Scientist: The target is a GyrI-like small molecule binding domain-containing protein from Acinetobacter, possibly just one domain of it, and the binder is a nanobody.

Target sequence: MQFKTPVTIVGAKPVDFKDDKTGRHYDYVTLYVEMPLDQSQGKNWGNAIEVFKWLDHTNIEKLKTLKAPLKCEMLVEAVSTGKETNLVCLDVYLPQAKPA

Starting nanobody: QVQLVETGGGLVQAGGSLRLSCAASGRTSGIQIIAWFRQAPGTEREFVALIFRPLEPVYADSVKGRFVISRDNDKNMAYLQMNSLKSEDTAIYYCGAMRRLTSGNLNDADQYDYWGQGTQVTVSS

Here is the predicted structure of the unmutated complex.
């Protein structure tokens, strides 16, 4: 099951790269997402940046009329490979421009 | 400020069952992930299971099919139902929690902000 969560995107970059040695194709937008650090213990200051991948790299075009920082919703899923469990971004729900 | 307290540990014969509880108090709204880890003497702490509302739970391969993690948000409780226990399940069991999303590996104990003090589970042969 997937869930939506509010996020603040502070940056993004497209990645479209094929590694000649392994044949692996890297095809995504790197999203830089601001997350509050836990303040409950009084030790931490400010916010962290978490990095997510948003498939595929052409999604960068959806951001070109918008400005960072951008508040939106991210669709998230947990994926396990046995040794690791990672949250992955499945989609980003961006504000729609209102027709004139 | 989140405080976690584990209960339900004890001595049980191999093949038996136990149910561990993790009670959360303090600022519990916004807890994103609750997980169970365990540590046997002379070993590193290892991942057991996690639950991330509203997703399906994730389990370590060694416990999949035998353990069930669940969560009761109304009571601020998480549970680990442990069935078909083996001597290799003997360990101190810890619950961990985090209030934030992370892009890091959720099976890594370093990702969790809050910890209980643990409850001992001993499985006799």
């Amino acid at each position: 099951m997937q869930f939506k969560t509010p996020v603040t995107i502070v940056g993004a970059k497209p990645v479209d790269f094929k590694d000649d040695k392994t044949g692996r194709h890297y095809d995504y937008v790197t999203l830089y997402v601001e997350m509050p650090l836990d303040q409950s213990q009084g030790k931490n200051w400010g916010n962290a940046i978490e990095v997510f991948k948003w498939l595929d790299h052409t999604n960068i075009e959806k951001l070109k009329t918008l400005k960072a920082p951008l508040k939106c919703e991210m669709l998230v899923e947990a994926v396990s490979t046995g040794k690791e469990t990672n949250l992955v971004c499945l989609d980003v729900y961006l504000p729609q421009a209102k027709p004139a | 400020q989140v405080q976690l307290v584990e209960t339900g540990g004890g001595l049980v014969q191999a093949g038996g069952s136990l149910r561990l509880s993790c009670a959360a108090s303090g600022r519990t709204s916004g807890i994103q992930i609750i997980a169970w880890f365990r540590q046997a003497p002379g070993t590193e702490r290892e991942f057991v299971a996690l639950i991330f509302r509203p997703l399906e739970p994730v389990y370590a391969d060694s416990v999949k099919g035998r353990f069930v993690i669940s969560r009761d948000n109304d009571k601020n409780m998480a549970y680990l139902q442990m069935n078909s226990l083996k001597s290799e399940d003997t360990a101190i069991y810890y619950c961990g929690a985090m209030r934030r999303l992370t892009s890091g590996n959720l099976n890594d104990a370093d990702q969790y902000d809050y910890w209980g003090q643990g409850t001992q589970v001993t499985v006799s042969s």

What is the site like?

Colleague: It spans several strands and nearby loops. Numbering sequentially along each chain, without an antibody scheme, it includes the target's hydrophobic F3, M35, F52 and L87, acidic D38 and E50, and the stretch from K83 to N86. Every structure and effect here is computed, from comparisons of predicted interfaces, and none is measured.

Scientist: The first candidate makes R53E in CDR2 and G104L in CDR3. R53 has no stable target contact, while G104's backbone hydrogen-bonds to target N86. What happens?

Colleague: The pair is predicted to impair binding. No reliable pose emerges. Leucine may crowd a spot suited to glycine, though the charge reversal could also matter.

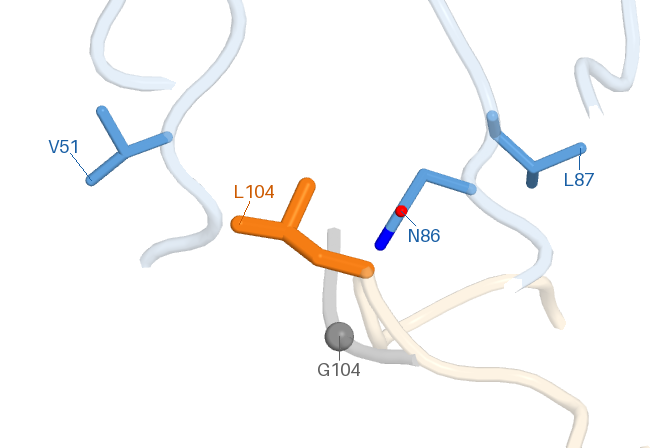
G104L, overlaid on the earlier pose, with target V51, N86 and L87; in close-ups, old side chains are gray, new ones orange and target residues blue. The close-ups each come from a single predicted structure, whose polar contacts are dashed; the text counts only contacts that most of the models share.

Scientist: What about L50F and V58I in CDR2? Both original residues rest against target T85.

Colleague: That is a poorer predicted binder, with an uncertain placement. Enlarging two side chains beside the same threonine might overfill the space.

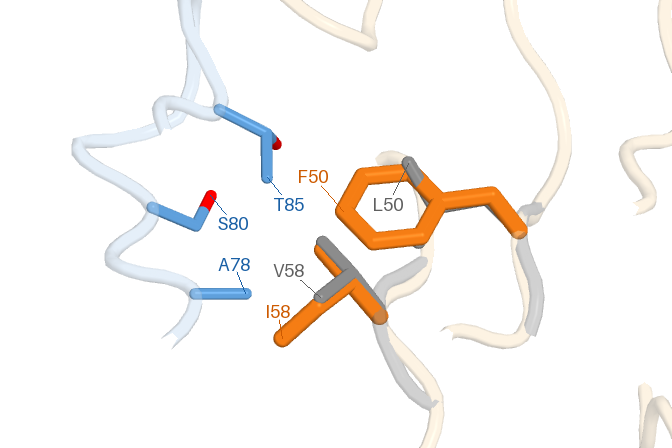
L50F and V58I, overlaid on the earlier pose, with target A78, S80 and T85.

Scientist: In CDR3, T102 grazes target E50, F52 and L87, while N105 lies against target E84 and hydrogen-bonds to T85's backbone. How do T102N and N105S fare?

Colleague: They are expected to hurt, and the complex is poorly defined. Serine may be too short to replace asparagine's bond, but the two effects can't be separated.

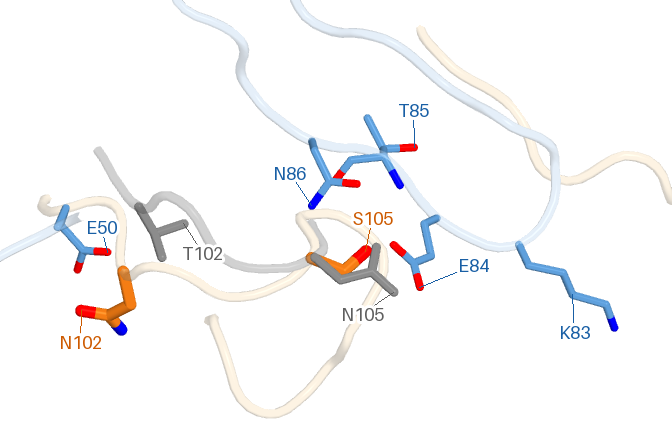
T102N and N105S, overlaid on the earlier pose, with target E50, E84 and T85.

Scientist: Next come L106D and D113P, also in CDR3. L106 shares a backbone hydrogen bond with target T85 and nestles against T85 and L87. D113 sits near the like charge of target D38.

Colleague: Predicted binding is reduced, with no dependable pose. Aspartate would put a charge against a greasy surface, and proline could distort the loop.

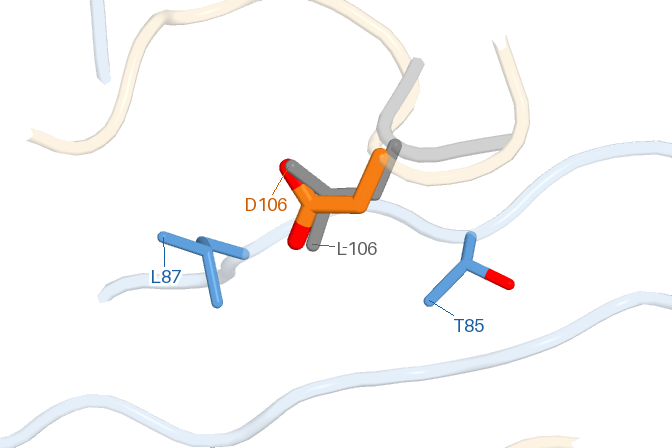
L106D, overlaid on the earlier pose, with target T85 and L87.

Scientist: And S103A with G104R? S103 hydrogen-bonds to target E50 and V51's backbone, and touches target V51 and F52. G104 has its bond to target N86.

Colleague: These are predicted to impair binding. The arrangement is unresolved, but alanine lacks serine's hydrogen-bonding hydroxyl, and arginine needs far more room than glycine.

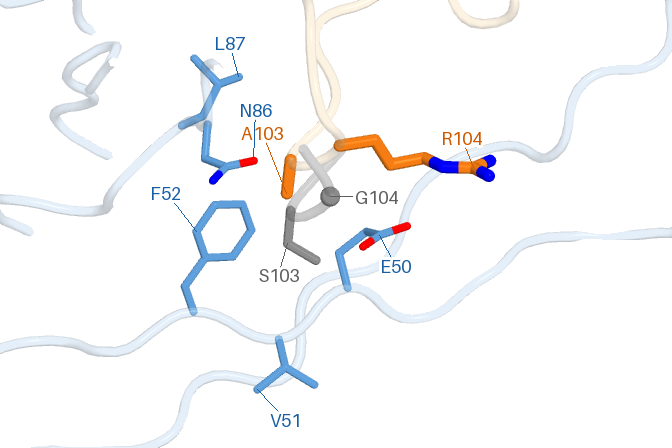
S103A and G104R with target E50, V51, F52 and N86.

Scientist: Suppose that serine changes through S103Y, alongside N107H. In CDR3, N107 hydrogen-bonds to target T85 and K83's backbone, and leans on E84.

Colleague: The result is a poorer predicted binder that finds no convincing pose. Tyrosine's hydroxyl sits at the end of a large ring, so it probably can't stand in for serine's. Histidine's own effect remains unclear.

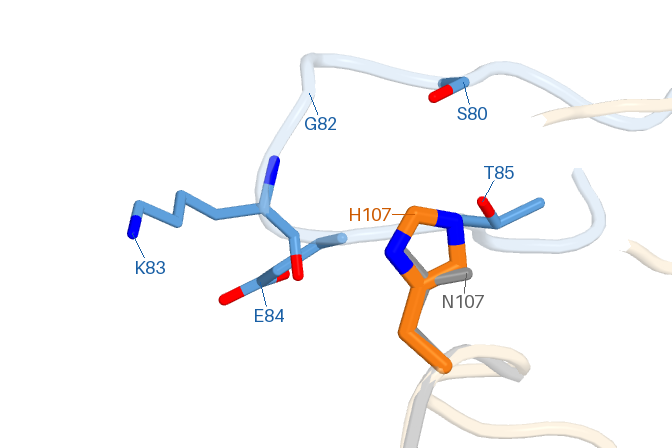
N107H, overlaid on the earlier pose, with target K83, E84 and T85.

Scientist: What if N107H comes with L101I instead? L101, in CDR3, contacts target T5, M35 and L87.

Colleague: Predicted binding is improved, and this becomes the current lead. I101 keeps target M35 and L87 and trades T5 for F52. H107 retains both hydrogen bonds and lies against target K83, E84 and T85. A closer fit at either position could explain the gain. Elsewhere, binder D113 is no longer so close to target D38, though Y114 loses a bond to target S40.

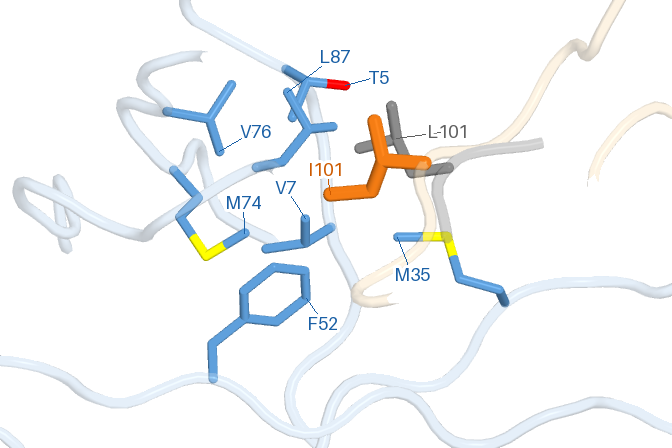
L101I with target T5, M35, F52 and L87.

Scientist: From that lead, consider F52A and L106M. The binder's own F52, in CDR2, covers target M1, F3, A78 and L87, and L106 still meets target T85 and L87.

Colleague: The combination is expected to hurt, and its docking is uncertain. Alanine may leave too much hydrophobic surface uncovered, while flexible methionine may fit less snugly than leucine.

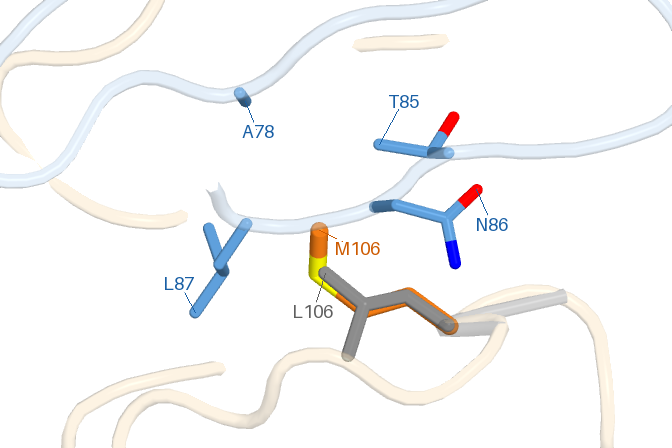
L106M, overlaid on the earlier pose, with target T85 and L87.

Scientist: I101M and L106F keep both positions hydrophobic. I101 touches target M35, F52 and L87, and L106 shares that L87. Is hydrophobicity enough?

Colleague: Apparently not, since predicted binding is reduced. There is no trustworthy pose to inspect, but side-chain shape likely matters at one or both positions.

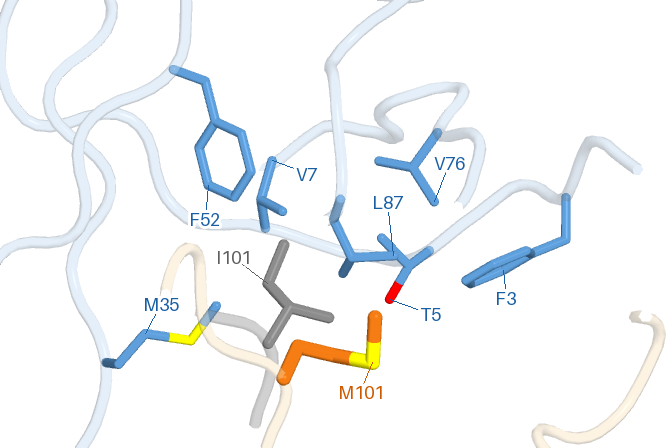
I101M with target M35, F52 and L87.

Scientist: How about R100E with S103Y? In CDR3, R100 forms a salt bridge with target E50, which S103 also hydrogen-bonds.

Colleague: That is a far poorer predicted binder, with no settled placement. Glutamate would turn attraction to target E50 into repulsion, while tyrosine probably disrupts the serine's bonds to the same residue.

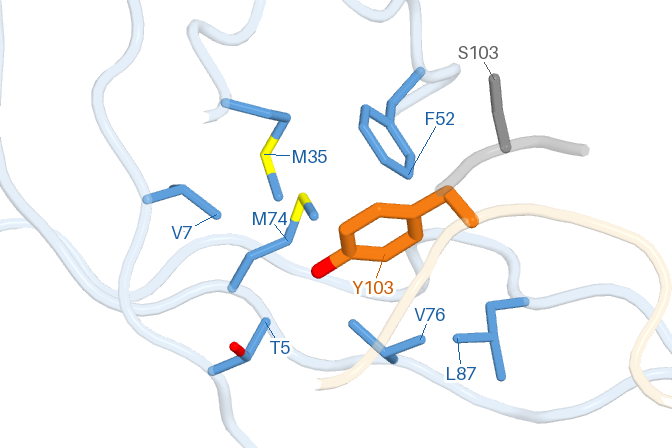
S103Y with target M35, F52 and L87.

Scientist: Another candidate pairs L106M with H107R. L106 sits on target T85 and L87, and H107 runs along target K83 to T85.

Colleague: It is predicted to impair binding severely. The pose is unreliable. Changing both neighbors may loosen their hold on that stretch, and long arginine may miss histidine's hydrogen bonds.

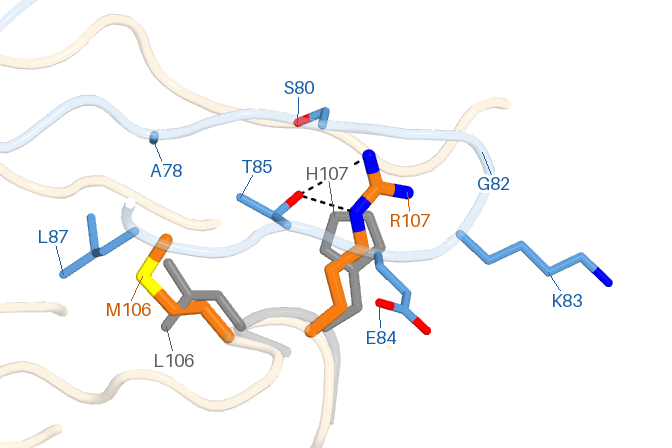
L106M and H107R with target K83, E84, T85 and L87.

Scientist: What do F52L and D113G do? Binder F52 covers target M1, F3, A78 and L87, while D113 now only brushes target D38.

Colleague: They are predicted to improve binding greatly, and both enter the current lead. L52 keeps target F3 and L87, and G113 is in slight contact with target D38 and S40. Binder R99 gains a backbone hydrogen bond to target D38, while R100 touches D38 and bonds to P36's backbone. Some contacts go, including binder Y114's bond to D38. Removing an acid may let CDR3 settle beside this acidic loop, but the leucine could contribute too.

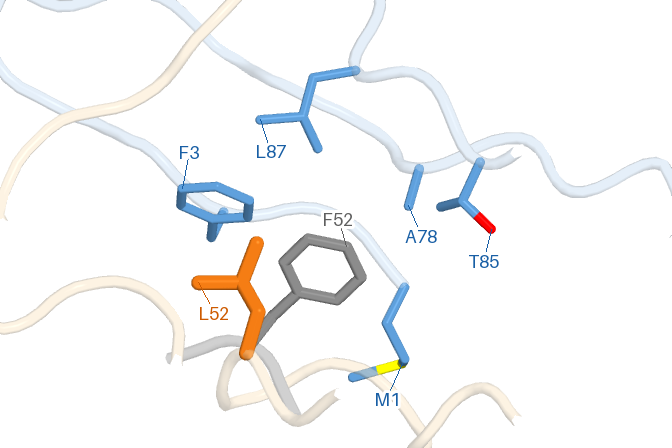
Binder F52L with target M1, F3, A78 and L87.

Scientist: Then M98L and H107N? M98, in CDR3, hardly reaches target D38, and H107 lies along target K83, E84 and T85.

Colleague: Together they are expected to hurt. L98 stays marginal, and N107 keeps both hydrogen bonds but loses packing on target T85. Binder G113 gains a bond to target D38, while R99 loses its own and R100 and Y114 stop resting on D38. That weaker hold may account for the decline.

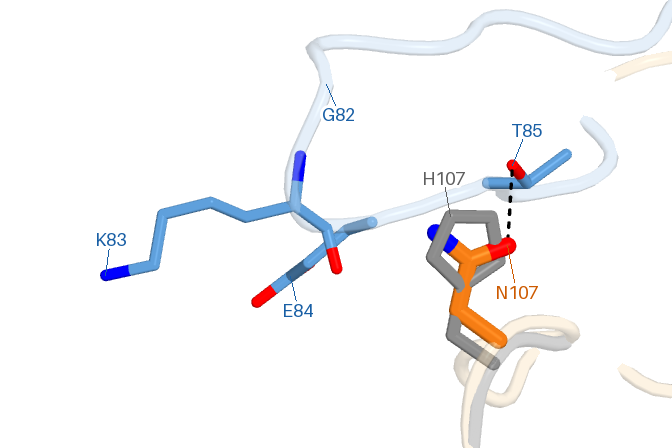
H107N with target K83, E84 and T85.

Scientist: P54, in CDR2, touches target F3. What if P54W accompanies M98H, at that marginal contact with target D38?

Colleague: Predicted binding is sharply reduced, and no clear pose remains. Tryptophan adds bulk and removes proline's backbone constraint, which might reshape CDR2. Histidine could also disturb CDR3.

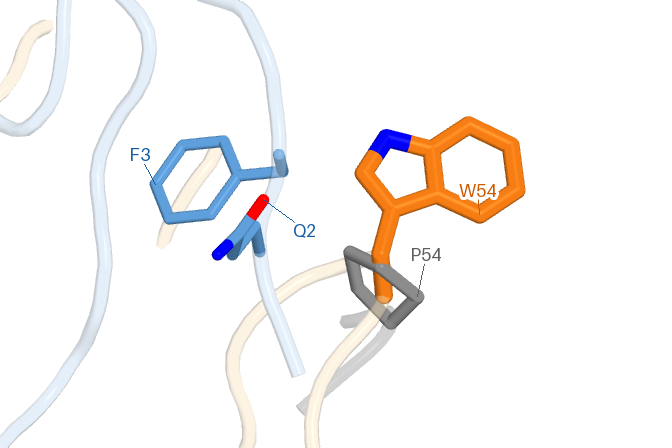
P54W with target Q2 and F3.

Scientist: Take L55G with H107N. In CDR2, L55 contacts target M1, Q2, F3 and A78, and H107 is as before.

Colleague: Predicted binding is essentially unchanged, so the current lead stays. G55 makes no lasting contact, and N107 keeps its hydrogen bonds with less packing. Binder P54 and E56 pick up target M1, and L52 exchanges target L87 for A78. Those neighbors may compensate for the missing leucine.

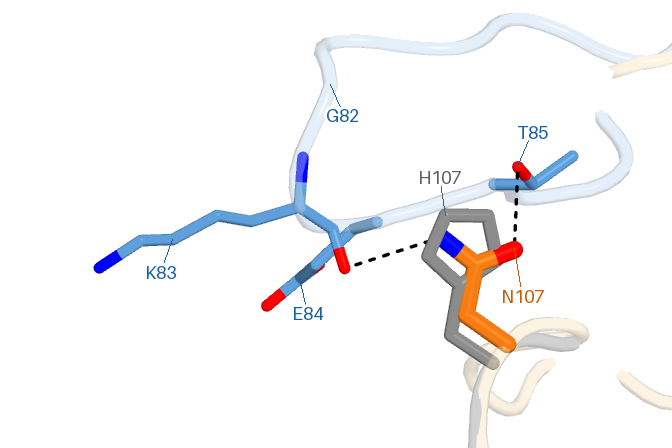
H107N with target K83, E84 and T85.

Scientist: And P54G with R100L? P54 rests on target F3. R100 now touches target M35 and D38, bonds to P36's backbone and forms the E50 salt bridge.

Colleague: They are expected to hurt badly, leaving the binder's position in doubt. Leucine can supply neither of arginine's polar interactions, and glycine may slacken CDR2.

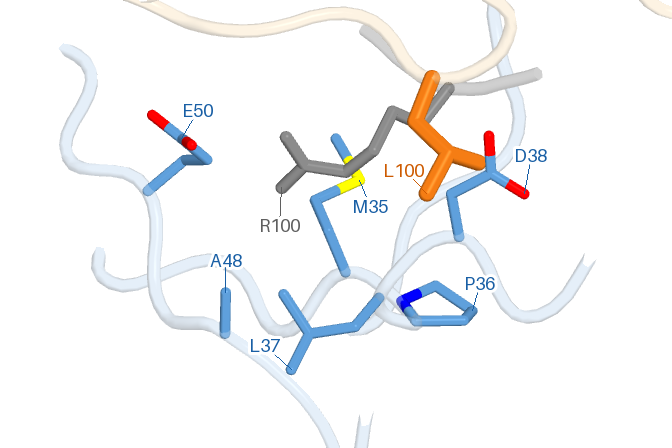
R100L with target M35, P36, D38 and E50.

Scientist: Also in CDR2, what about P57A and V58F? P57 has no persistent target contact, and V58 touches target T85.

Colleague: This is a better predicted binder and becomes the current lead. A57 stays off the target, while F58 spans target A78, S80 and T85. Binder E56 gains packing and a hydrogen bond with target M1, although L52 loses target L87 and L55 loses M1 and F3. The ring's wider reach is a plausible cause, but removing proline may also help the loop adjust.

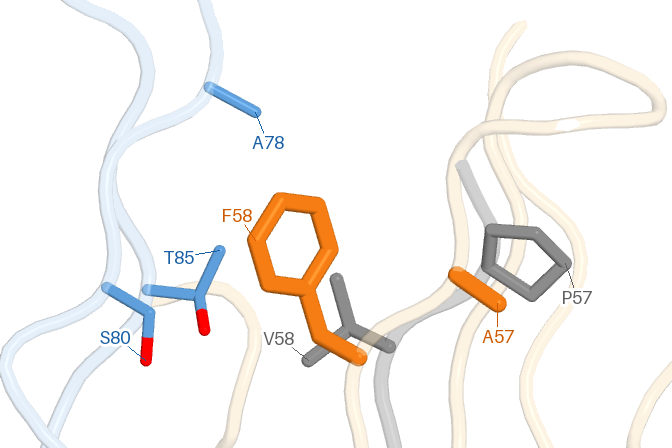
P57A and V58F with target A78, S80 and T85.

Scientist: On that background, how do H107N and Y114K compare? H107 lines target K83 to T85, and Y114, in CDR3, lies against target D38 and S40.

Colleague: Predicted binding is greatly reduced. N107 keeps its bonds but packs only on target E84, and K114 scarcely reaches target S40, forming no salt bridge with D38. Binder R99 and R100 lose their bonds to target D38 and P36, and L52 leaves target F3. Tyrosine's ring may support this region in a way lysine cannot.

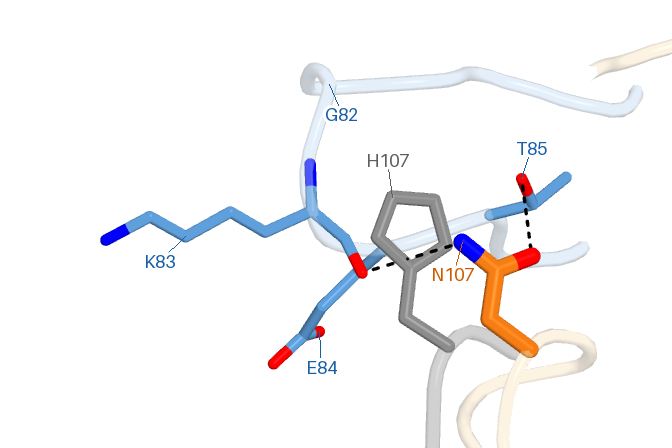
H107N with target K83, E84 and T85.

Scientist: I101L and H107N restore two starting residues. I101 contacts target M35, F52 and L87, and H107 the same three-residue stretch. What follows?

Colleague: They are predicted to impair binding substantially. L101 trades target F52 for T5, and N107 again packs less. Binder R99 and R100 lose those same bonds, and R100 leaves target M35. Since H107N appears earlier in a candidate with no net change, the leucine or the surrounding loop probably matters, though neither substitution is isolated.

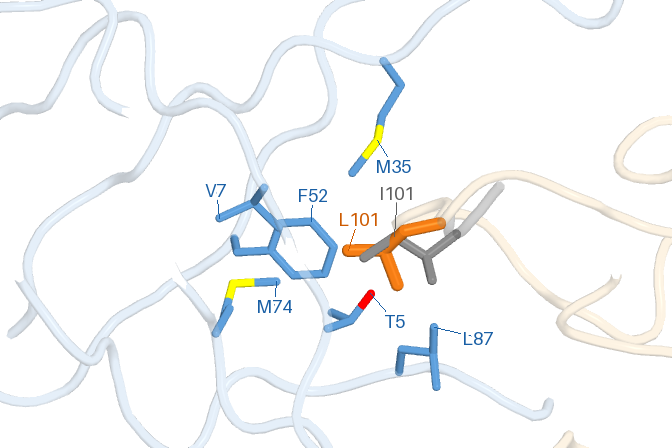
I101L with target T5, M35, F52 and L87.

Scientist: Which design is best overall?

Colleague: The current lead, carrying F52L, P57A, V58F, L101I, N107H and D113G. It is a far better predicted binder than the start, with a confidently modelled interface.

Final sequence: QVQLVETGGGLVQAGGSLRLSCAASGRTSGIQIIAWFRQAPGTEREFVALILRPLEAFYADSVKGRFVISRDNDKNMAYLQMNSLKSEDTAIYYCGAMRRITSGNLHDADQYGYWGQGTQVTVSS

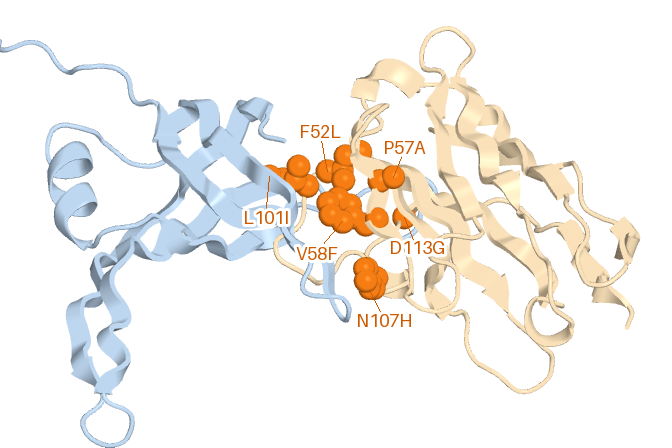
The final complex, with the target pale blue, the binder pale orange and side chains that differ from the start as orange spheres.

Scientist: So what does this target want from a binder?

Colleague: The predictions favor an interface carried mainly by CDR3. Binder R100 supplies a positive charge to target E50, with T102 and small, polar S103 adding hydrogen bonds. I101 fits the hydrophobic patch of target M35, F52 and L87. Binder G104, N105, L106 and H107 follow target K83 through L87, combining backbone bonds with close packing. Near target D38 and S40, the preference is for glycine at binder 113 and an aromatic ring at 114. CDR2 adds hydrophobic cover, with L52 on target F3 and A78, and F58 over A78, S80 and T85.

The predictions disfavor candidates that remove the positive charge at binder 100, replace S103, enlarge G104, or exchange L106 or P54. Because the substitutions come in pairs, these preferences are inferences from combinations, and real binding remains unknown.